The binder covers a helical face of a bacterial nucleotidyltransferase domain-containing protein, along with a neighbouring strand and nearby loops. Much of this surface is small or nonpolar side chains, with a few charged ones among them.

Target sequence: MLYERTPYDECRSRREIGETRAVLEREYGKWLDRVVLFGSQARGDATSDSDIDLLVVLRREVVASEEVARMSRHLADISLRHDVVASCVFVSDERFQNGASPFLMNVRREGVAA

Starting nanobody: QVQLQESGGGLVQAGGSLRLSCAASGSIGSIPVTDWDRQAPGKQRELVATITSGGSTNYADSVKGRFTISRDNAKNTVYLQMNSLKPEDTAVYYCNAIIENVAGIFRLYWGQGTQVTVSS

Modelled complex:
Amino acid sequence: MLYERTPYDECRSRREIGETRAVLEREYGKWLDRVVLFGSQARGDATSDSDIDLLVVLRREVVASEEVARMSRHLADISLRHDVVASCVFVSDERFQNGASPFLMNVRREGVAA
Amino acid sequence: QVQLQESGGGLVQAGGSLRLSCAASGSIGSIPVTDWDRQAPGKQRELVATITSGGSTNYADSVKGRFTISRDNAKNTVYLQMNSLKPEDTAVYYCNAIIENVAGIFRLYWGQGTQVTVSS
């Protein structure tokens, strides 16, 4: 059956995003400001091979390597179960609101709440 | 473009040794964590060993004392030294890593897997 898009693939992506958010809520609690979906999943042009790209905004200073290390096993386990890679980029709420990098400007423009 | 490639699997007699390699290539900024997982026929994948960029390691109980994970930062390669192999270690071994590209984006990468077969 050759359809341009399947509802199951969309449901899998939504489940994976939900699982990732649940882990973030457990790990960060009150420090978790928001999770923003970006990239092809946010634009609506994802394929079955597309990654899930998440911006994680924390209400504190961020050392990105430390936050990724904290989340790495969780992301590996989630990505394996869903066979779709979930990627997280960590920023502080100050940098998200005030940062002028092309990356952050694109995420503010095209991102959707996750 | 970042890629992971495993190598070093094969057939070995019980009690023998193998060294698996997981080489990362491409536009790499950093590799904070690399894991080795395995999947035996009919079983779910399980974590075998993990190593961080800071050098911290952790092992599944079933392999402690027999397997050693290590890395060579100059080659962006992580190794799994497997000693005192048992038939129960027979599996496809996968490396996976969270890798930061040069644009600062972290993604999970998986290799294609390498077969390890331990005969009695």
């Amino acid at each position: 059956m050759l359809y341009e898009r399947t509802p199951y693939d969309e449901c899998r992506s939504r489940r994976e995003i939900g699982e990732t958010r649940a882990v973030l809520e457990r790990e960060y609690g009150k420090w978790l400001d928001r999770v923003v979906l970006f990239g092809s999943q946010a634009r609506g042009d994802a394929t079955s091979d597309s990654d899930i790209d998440l911006l994680v905004v924390l209400r504190r200073e961020v050392v990105a390597s430390e936050e990724v290390a904290r989340m790495s096993r969780h992301l590996a386990d989630i990505s394996l179960r869903h066979d779709v890679v979930a990627s997280c980029v960590f920023v502080s709420d100050e940098r998200f609101q005030n940062g002028a990098s092309p990356f952050l400007m694109n995420v503010r423009r095209e991102g959707v709440a996750a | 473009q970042v890629q992971l490639q495993e190598s070093g699997g094969g057939l070995v007699q019980a009690g023998g040794s193998l060294r698996l390699s997981c080489a990362a290539s491409g536009s790499i900024g950093s590799i904070p964590v690399t894991d080795w997982d395995r999947q035996a026929p009919g079983k779910q994948r399980e974590l075998v060993a993990t190593i961080t960029s800071g050098g911290s390691t952790n092992y599944a109980d079933s392999v402690k004392g027999r397997f050693t994970i290590s890395r060579d930062n100059a080659k962006n390669t992580v190794y799994l030294q497997m000693n005192s192999l048992k038939p129960e270690d027979t599996a496809v071994y996968y490396c996976n890593a969270i890798i930061e590209n040069v644009a600062g984006i972290f993604r999970l990468y998986w290799g294609q897997g390498t077969q390890v077969t331990v005969s009695s």

Residues are numbered sequentially along each chain, not by an antibody scheme, and belong to the nanobody unless assigned to the target. All structures and outcomes here are computed, not measured. Each mutant is compared with the working design, the best so far, which is initially the starting nanobody.

## Mutant 1

What do D35->P in CDR1 and F106->W in CDR3 do together?

Prediction: Computed binding goes down. D35 only grazes target R73, whereas F106 rests on target V68 and makes a backbone hydrogen bond to target S87. The mutant cannot be placed reliably; proline may strain the backbone, or tryptophan may be too bulky.

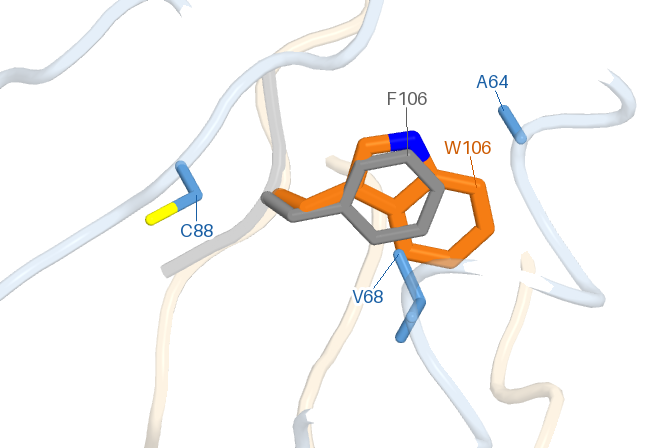
F106->W near target A64, V68 and C88, with the old side chain gray, the new one orange and target residues blue. Here and below, any dashes link polar atoms that lie close in one sampled model; the text follows the consensus of the predictions, so the two can differ.

## Mutant 2

How does CDR3 respond to G104->D with F106->R?

Prediction: The modelled interaction gets weaker. G104 lies at the fringe of target V89, and F106 covers target V68. Charges may suit these nonpolar neighbours poorly, though no dependable structure emerges to show it.

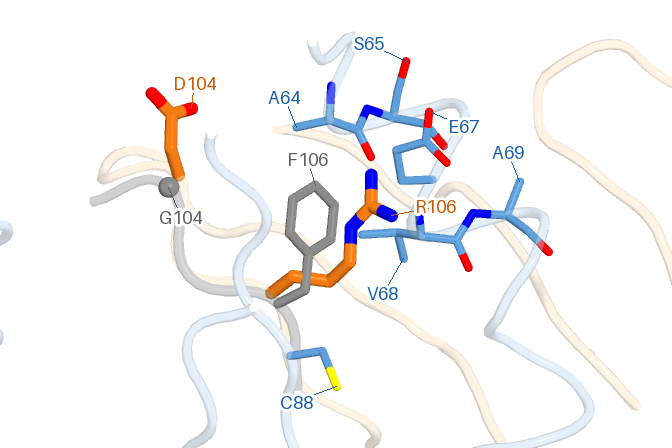
F106->R and G104->D, overlaid on the earlier pose, near target S65, E67 and V68.

## Mutant 3

What follows from the adjacent substitutions F106->Q and R107->Y?

Prediction: This pair is expected to reduce affinity. It removes both the ring on target V68 and the positive charge that forms salt bridges with target D51 and D53. Either loss could matter, and the new binding position is uncertain.

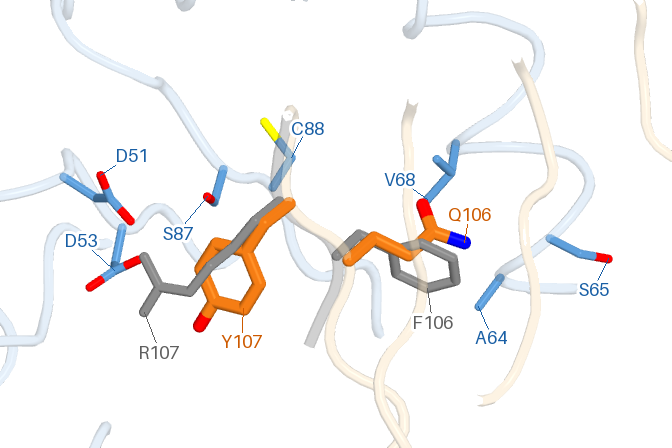
R107->Y and F106->Q, overlaid on the earlier pose, near target D51, D53 and V68.

## Mutant 4

How do I98->V and F106->L, both in CDR3, fare?

Prediction: They come out behind. I98 sits against target V68 and S72, and F106 shares that V68. Both replacements are nonpolar but smaller, so they may underfill this patch; the model settles on no clear arrangement.

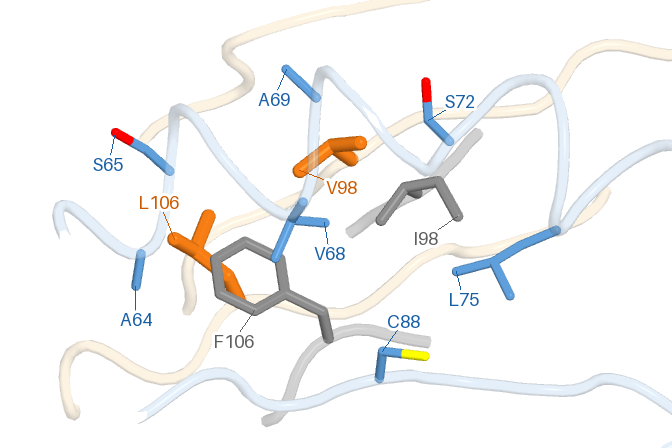
F106->L and I98->V near target V68, S72 and L75.

## Mutant 5

What happens with P32->K and V33->M in CDR1, plus R107->N?

Prediction: Computed binding falls. P32 brushes target S65 and V68, while V33 fits against target A69 and S72. Longer side chains might crowd that helix, and asparagine cannot keep R107's salt bridges. With no trustworthy placement, the cause stays open.

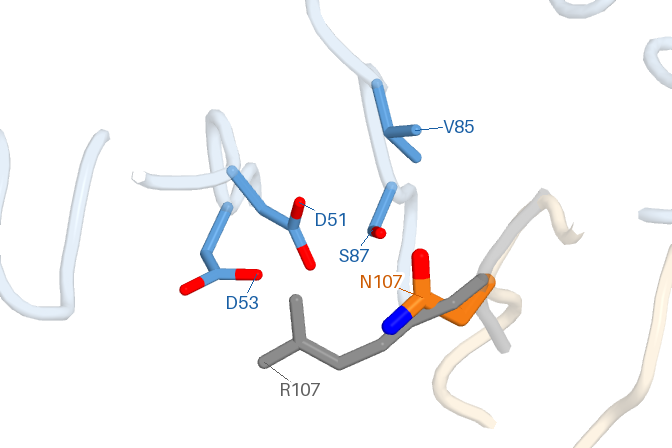
R107->N, overlaid on the earlier pose, near target D51 and D53.

## Mutant 6

What is the effect of P32->A, A103->N and F106->Y?

Prediction: The modelled interaction gets much stronger, and this becomes the working design. Y106 extends from target V68 onto A64 and S65, and its backbone bonds to target C88 instead of S87. R107 also gains target V85. A32 touches the helix only lightly, and position 103 has no lasting contact before or after. CDR3 seems better seated, but no single substitution can take the credit.

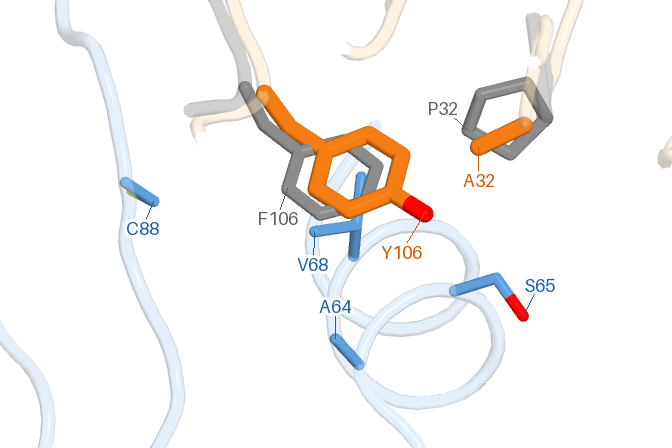
F106->Y and P32->A near target A64, S65, V68 and C88.

## Mutant 7

Where do D35->E and, in CDR3, L108->F lead?

Prediction: Computed binding drops sharply. In the working design, D35 forms a salt bridge with target R73, and L108 lies on target A76. Both replacements keep the general chemistry but add size, which may spoil the fit. No reliable complex is obtained.

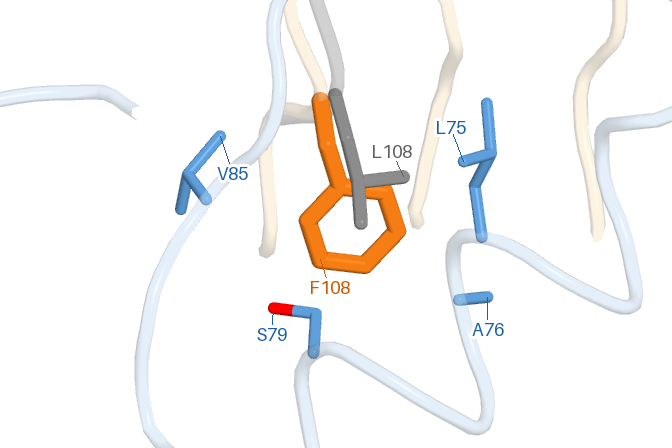
L108->F, overlaid on the earlier pose, near target L75, A76 and S79.

## Mutant 8

How does the design take G104->V with Y106->D?

Prediction: It comes out far behind. G104 has no persistent contact, but Y106 covers target A64, S65 and V68. Aspartate offers little surface for that job, and valine may stiffen the loop. The resulting structure is too uncertain to tell.

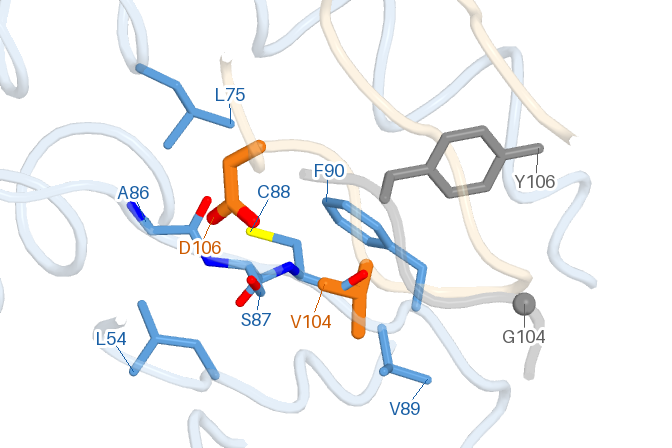
Y106->D and G104->V, overlaid on the earlier pose, near target S87, C88 and V89.

## Mutant 9

What about G104->R with L108->F?

Prediction: These are expected to reduce affinity greatly, and no firm binding position is found. As in mutant 7, a ring replaces the leucine on target A76, hinting at limited room there. Losing the flexible glycine could also contribute.

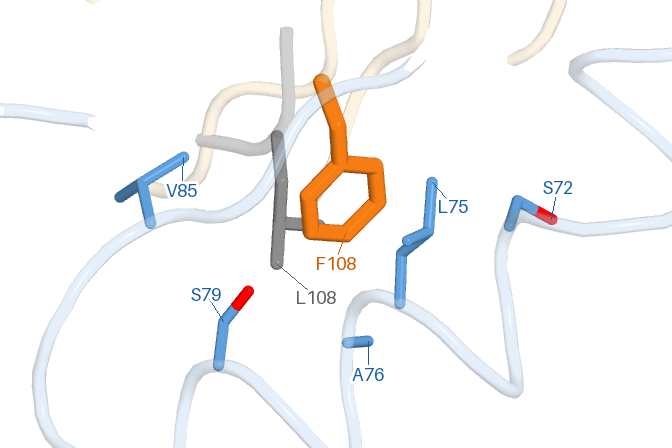
L108->F near target L75, A76 and S79.

## Mutant 10

What do I98->F and N101->G do within CDR3?

Prediction: Computed binding goes up, and both join the working design. F98 keeps target V68 and S72 and also reaches L75, while A32 settles against target S65 and V68. The larger ring plausibly fills space along the helix. Position 101 makes no regular contact either way, though glycine could affect the loop's shape.

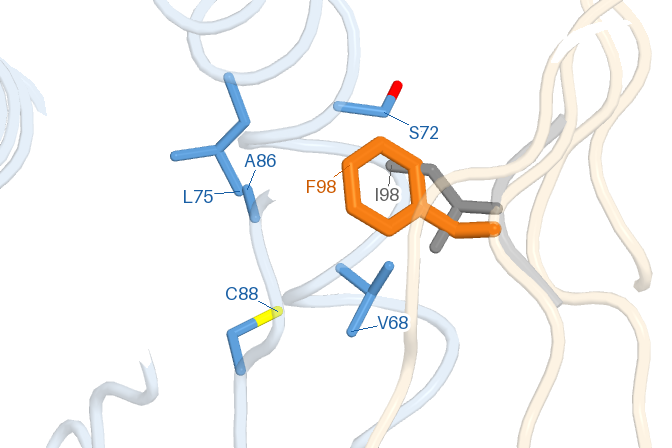
I98->F near target V68, S72 and L75.

## Mutant 11

How do V33->L, D35->S and L108->I compare with the working design?

Prediction: The modelled interaction is about unchanged, and none is kept. L33 adds target S72 to its contact with A69, and framework W110 gains a hydrogen bond to target S79. However, S35 gives up the salt bridge to target R73, and I108 stays on target A76 but loses a backbone bond to target A86. Gains and losses may cancel.

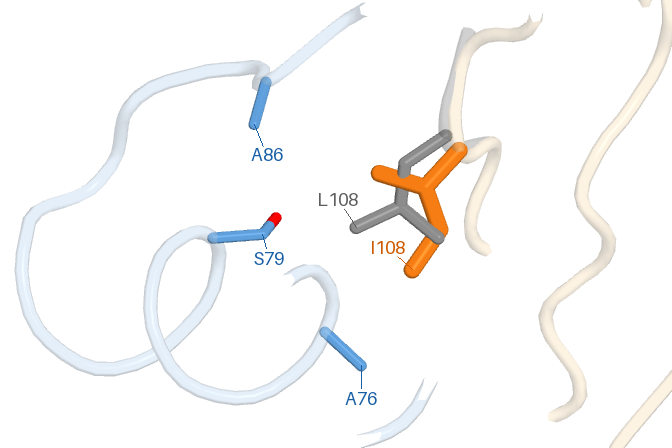
L108->I near target A76, S79 and A86.

## Mutant 12

What results from F98->H, I105->T and Y106->V in CDR3?

Prediction: The modelled interaction gets much weaker. H98 retains the ring's contacts and adds a hydrogen bond to target S72. But T105 only skims target V89 and F103, whereas I105 pressed on target F38 and V89, and V106 keeps only target V68. The backbone bonds to target C88 and A86 disappear, as do contacts of N103 and R107 with target F103 and V85, respectively. A new salt bridge from R107 to target D53 apparently cannot offset this loosening.

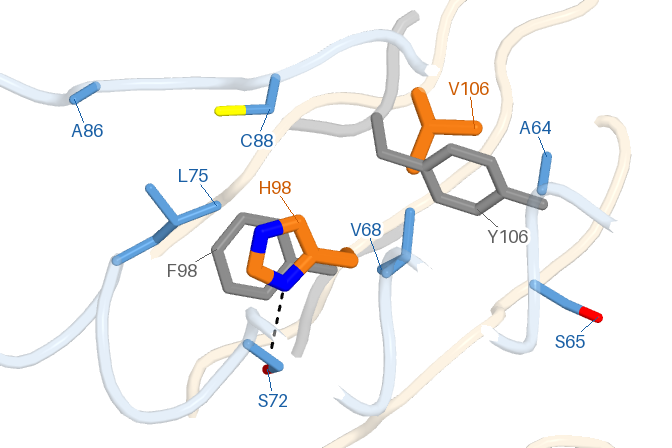
Y106->V and F98->H near target A64, S65, V68 and S72.

## Mutant 13

What do G54->S and N58->K in CDR2 bring?

Prediction: They are expected to enhance affinity, and both enter the working design. Neither position touches the target consistently, before or after, so the contacts do not explain the gain.

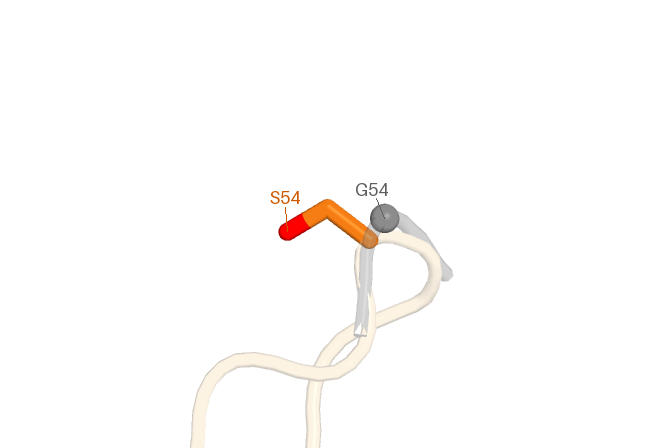
G54->S, with no target residue close enough to be drawn.

## Mutant 14

How does the combination A32->D, I105->E and Y106->M fare?

Prediction: It falls far behind. A32 sits on target S65 and V68, and I105 on target F38 and F103, so acids enter largely nonpolar surroundings. Methionine also removes the ring at 106. All are plausible costs, but the mutant has no credible placement to inspect.

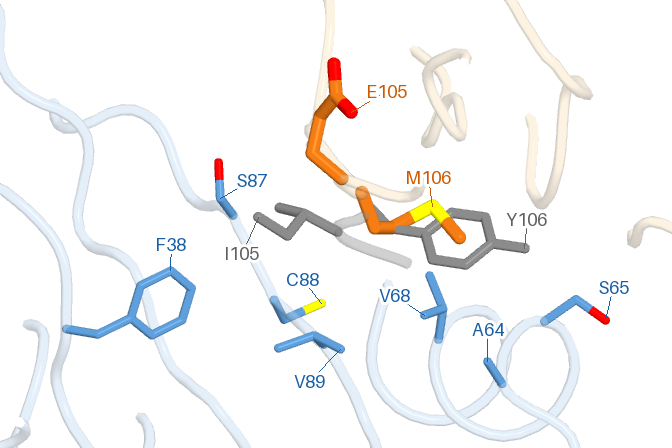
Y106->M and I105->E, overlaid on the earlier pose, near target F38, V68 and V89.

## Mutant 15

What happens when F98->I accompanies R107->W?

Prediction: Computed binding goes down steeply, and the complex is poorly defined. Isoleucine probably falls short of target L75, which F98 reaches. Tryptophan might cover target V85 as R107 does, but cannot form its salt bridge with target D51.

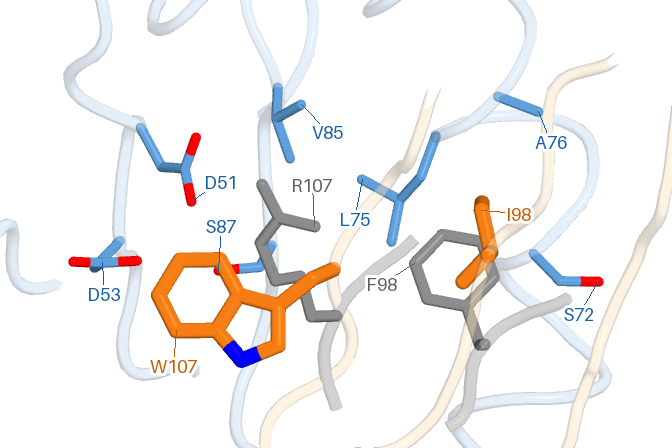
F98->I and R107->W near target D51, L75 and V85.

## Mutant 16

What is the effect of F98->I, N103->A and Y106->F, each restoring a starting residue?

Prediction: A large reduction in affinity is expected. I98 loses target L75, and A103 loses target F103. I105 shifts from target F38 and F103 to V89, and V33 leaves target A69, although W110 gains target A76 and S79. F106 keeps all of tyrosine's contacts, so the hydroxyl is not needed for them, and the cost may lie more at 98 or 103.

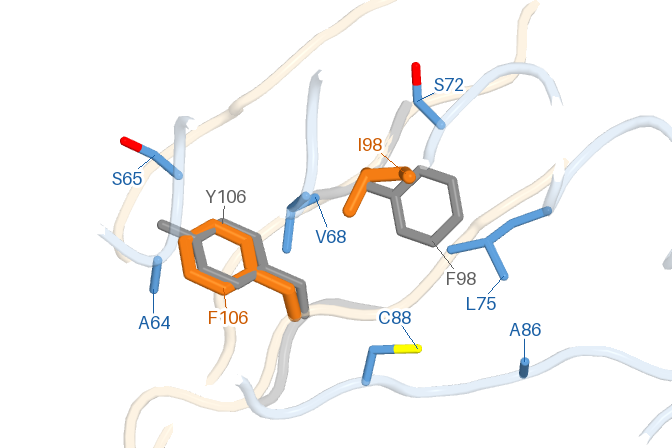
Y106->F and F98->I near target S65, V68, L75 and C88.

## What the target wants

The best design is mutant 13, which comes out far ahead of the start in the prediction and has a confidently modelled interface. It carries P32->A, G54->S, N58->K, I98->F, N101->G, A103->N and F106->Y.

Final nanobody: QVQLQESGGGLVQAGGSLRLSCAASGSIGSIAVTDWDRQAPGKQRELVATITSSGSTKYADSVKGRFTISRDNAKNTVYLQMNSLKPEDTAVYYCNAFIEGVNGIYRLYWGQGTQVTVSS

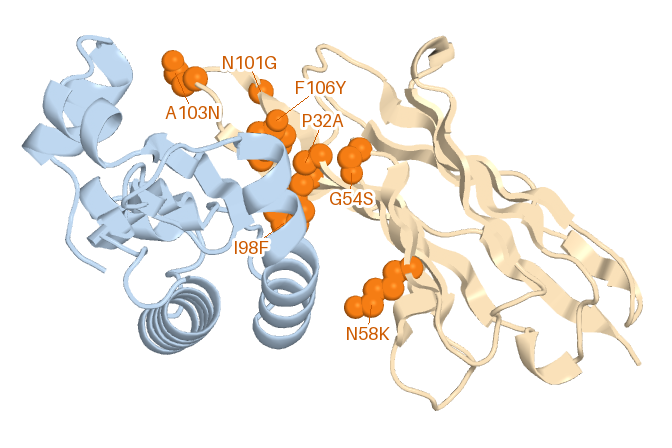
The final complex, with the target pale blue, the binder pale orange and side chains that differ from the start as orange spheres.

The predictions favor an interface carried by CDR3, with phenylalanine at 98 spanning target V68, S72 and L75, and a tyrosine-sized ring at 106 over target A64, S65 and V68. They favor nonpolar I105 and nearby N103 at target F103, positive R107 at target D51, and leucine-sized bulk at 108 on target A76. Backbone bonds from 106 and 108 hold the loop to target C88 and A86.

Around this core, A32, V33 and T52 lie against the helix, and framework R45 and W110 cover target L80. D35 and D37 pair with target R73, although D35 appears replaceable.

The predictions disfavor combinations that remove the ring at 106 or enlarge it to tryptophan, shrink 98, make 105 polar, neutralize 107, put a ring at 108 or replace G104. Since every mutant changes several residues, these preferences remain inferences.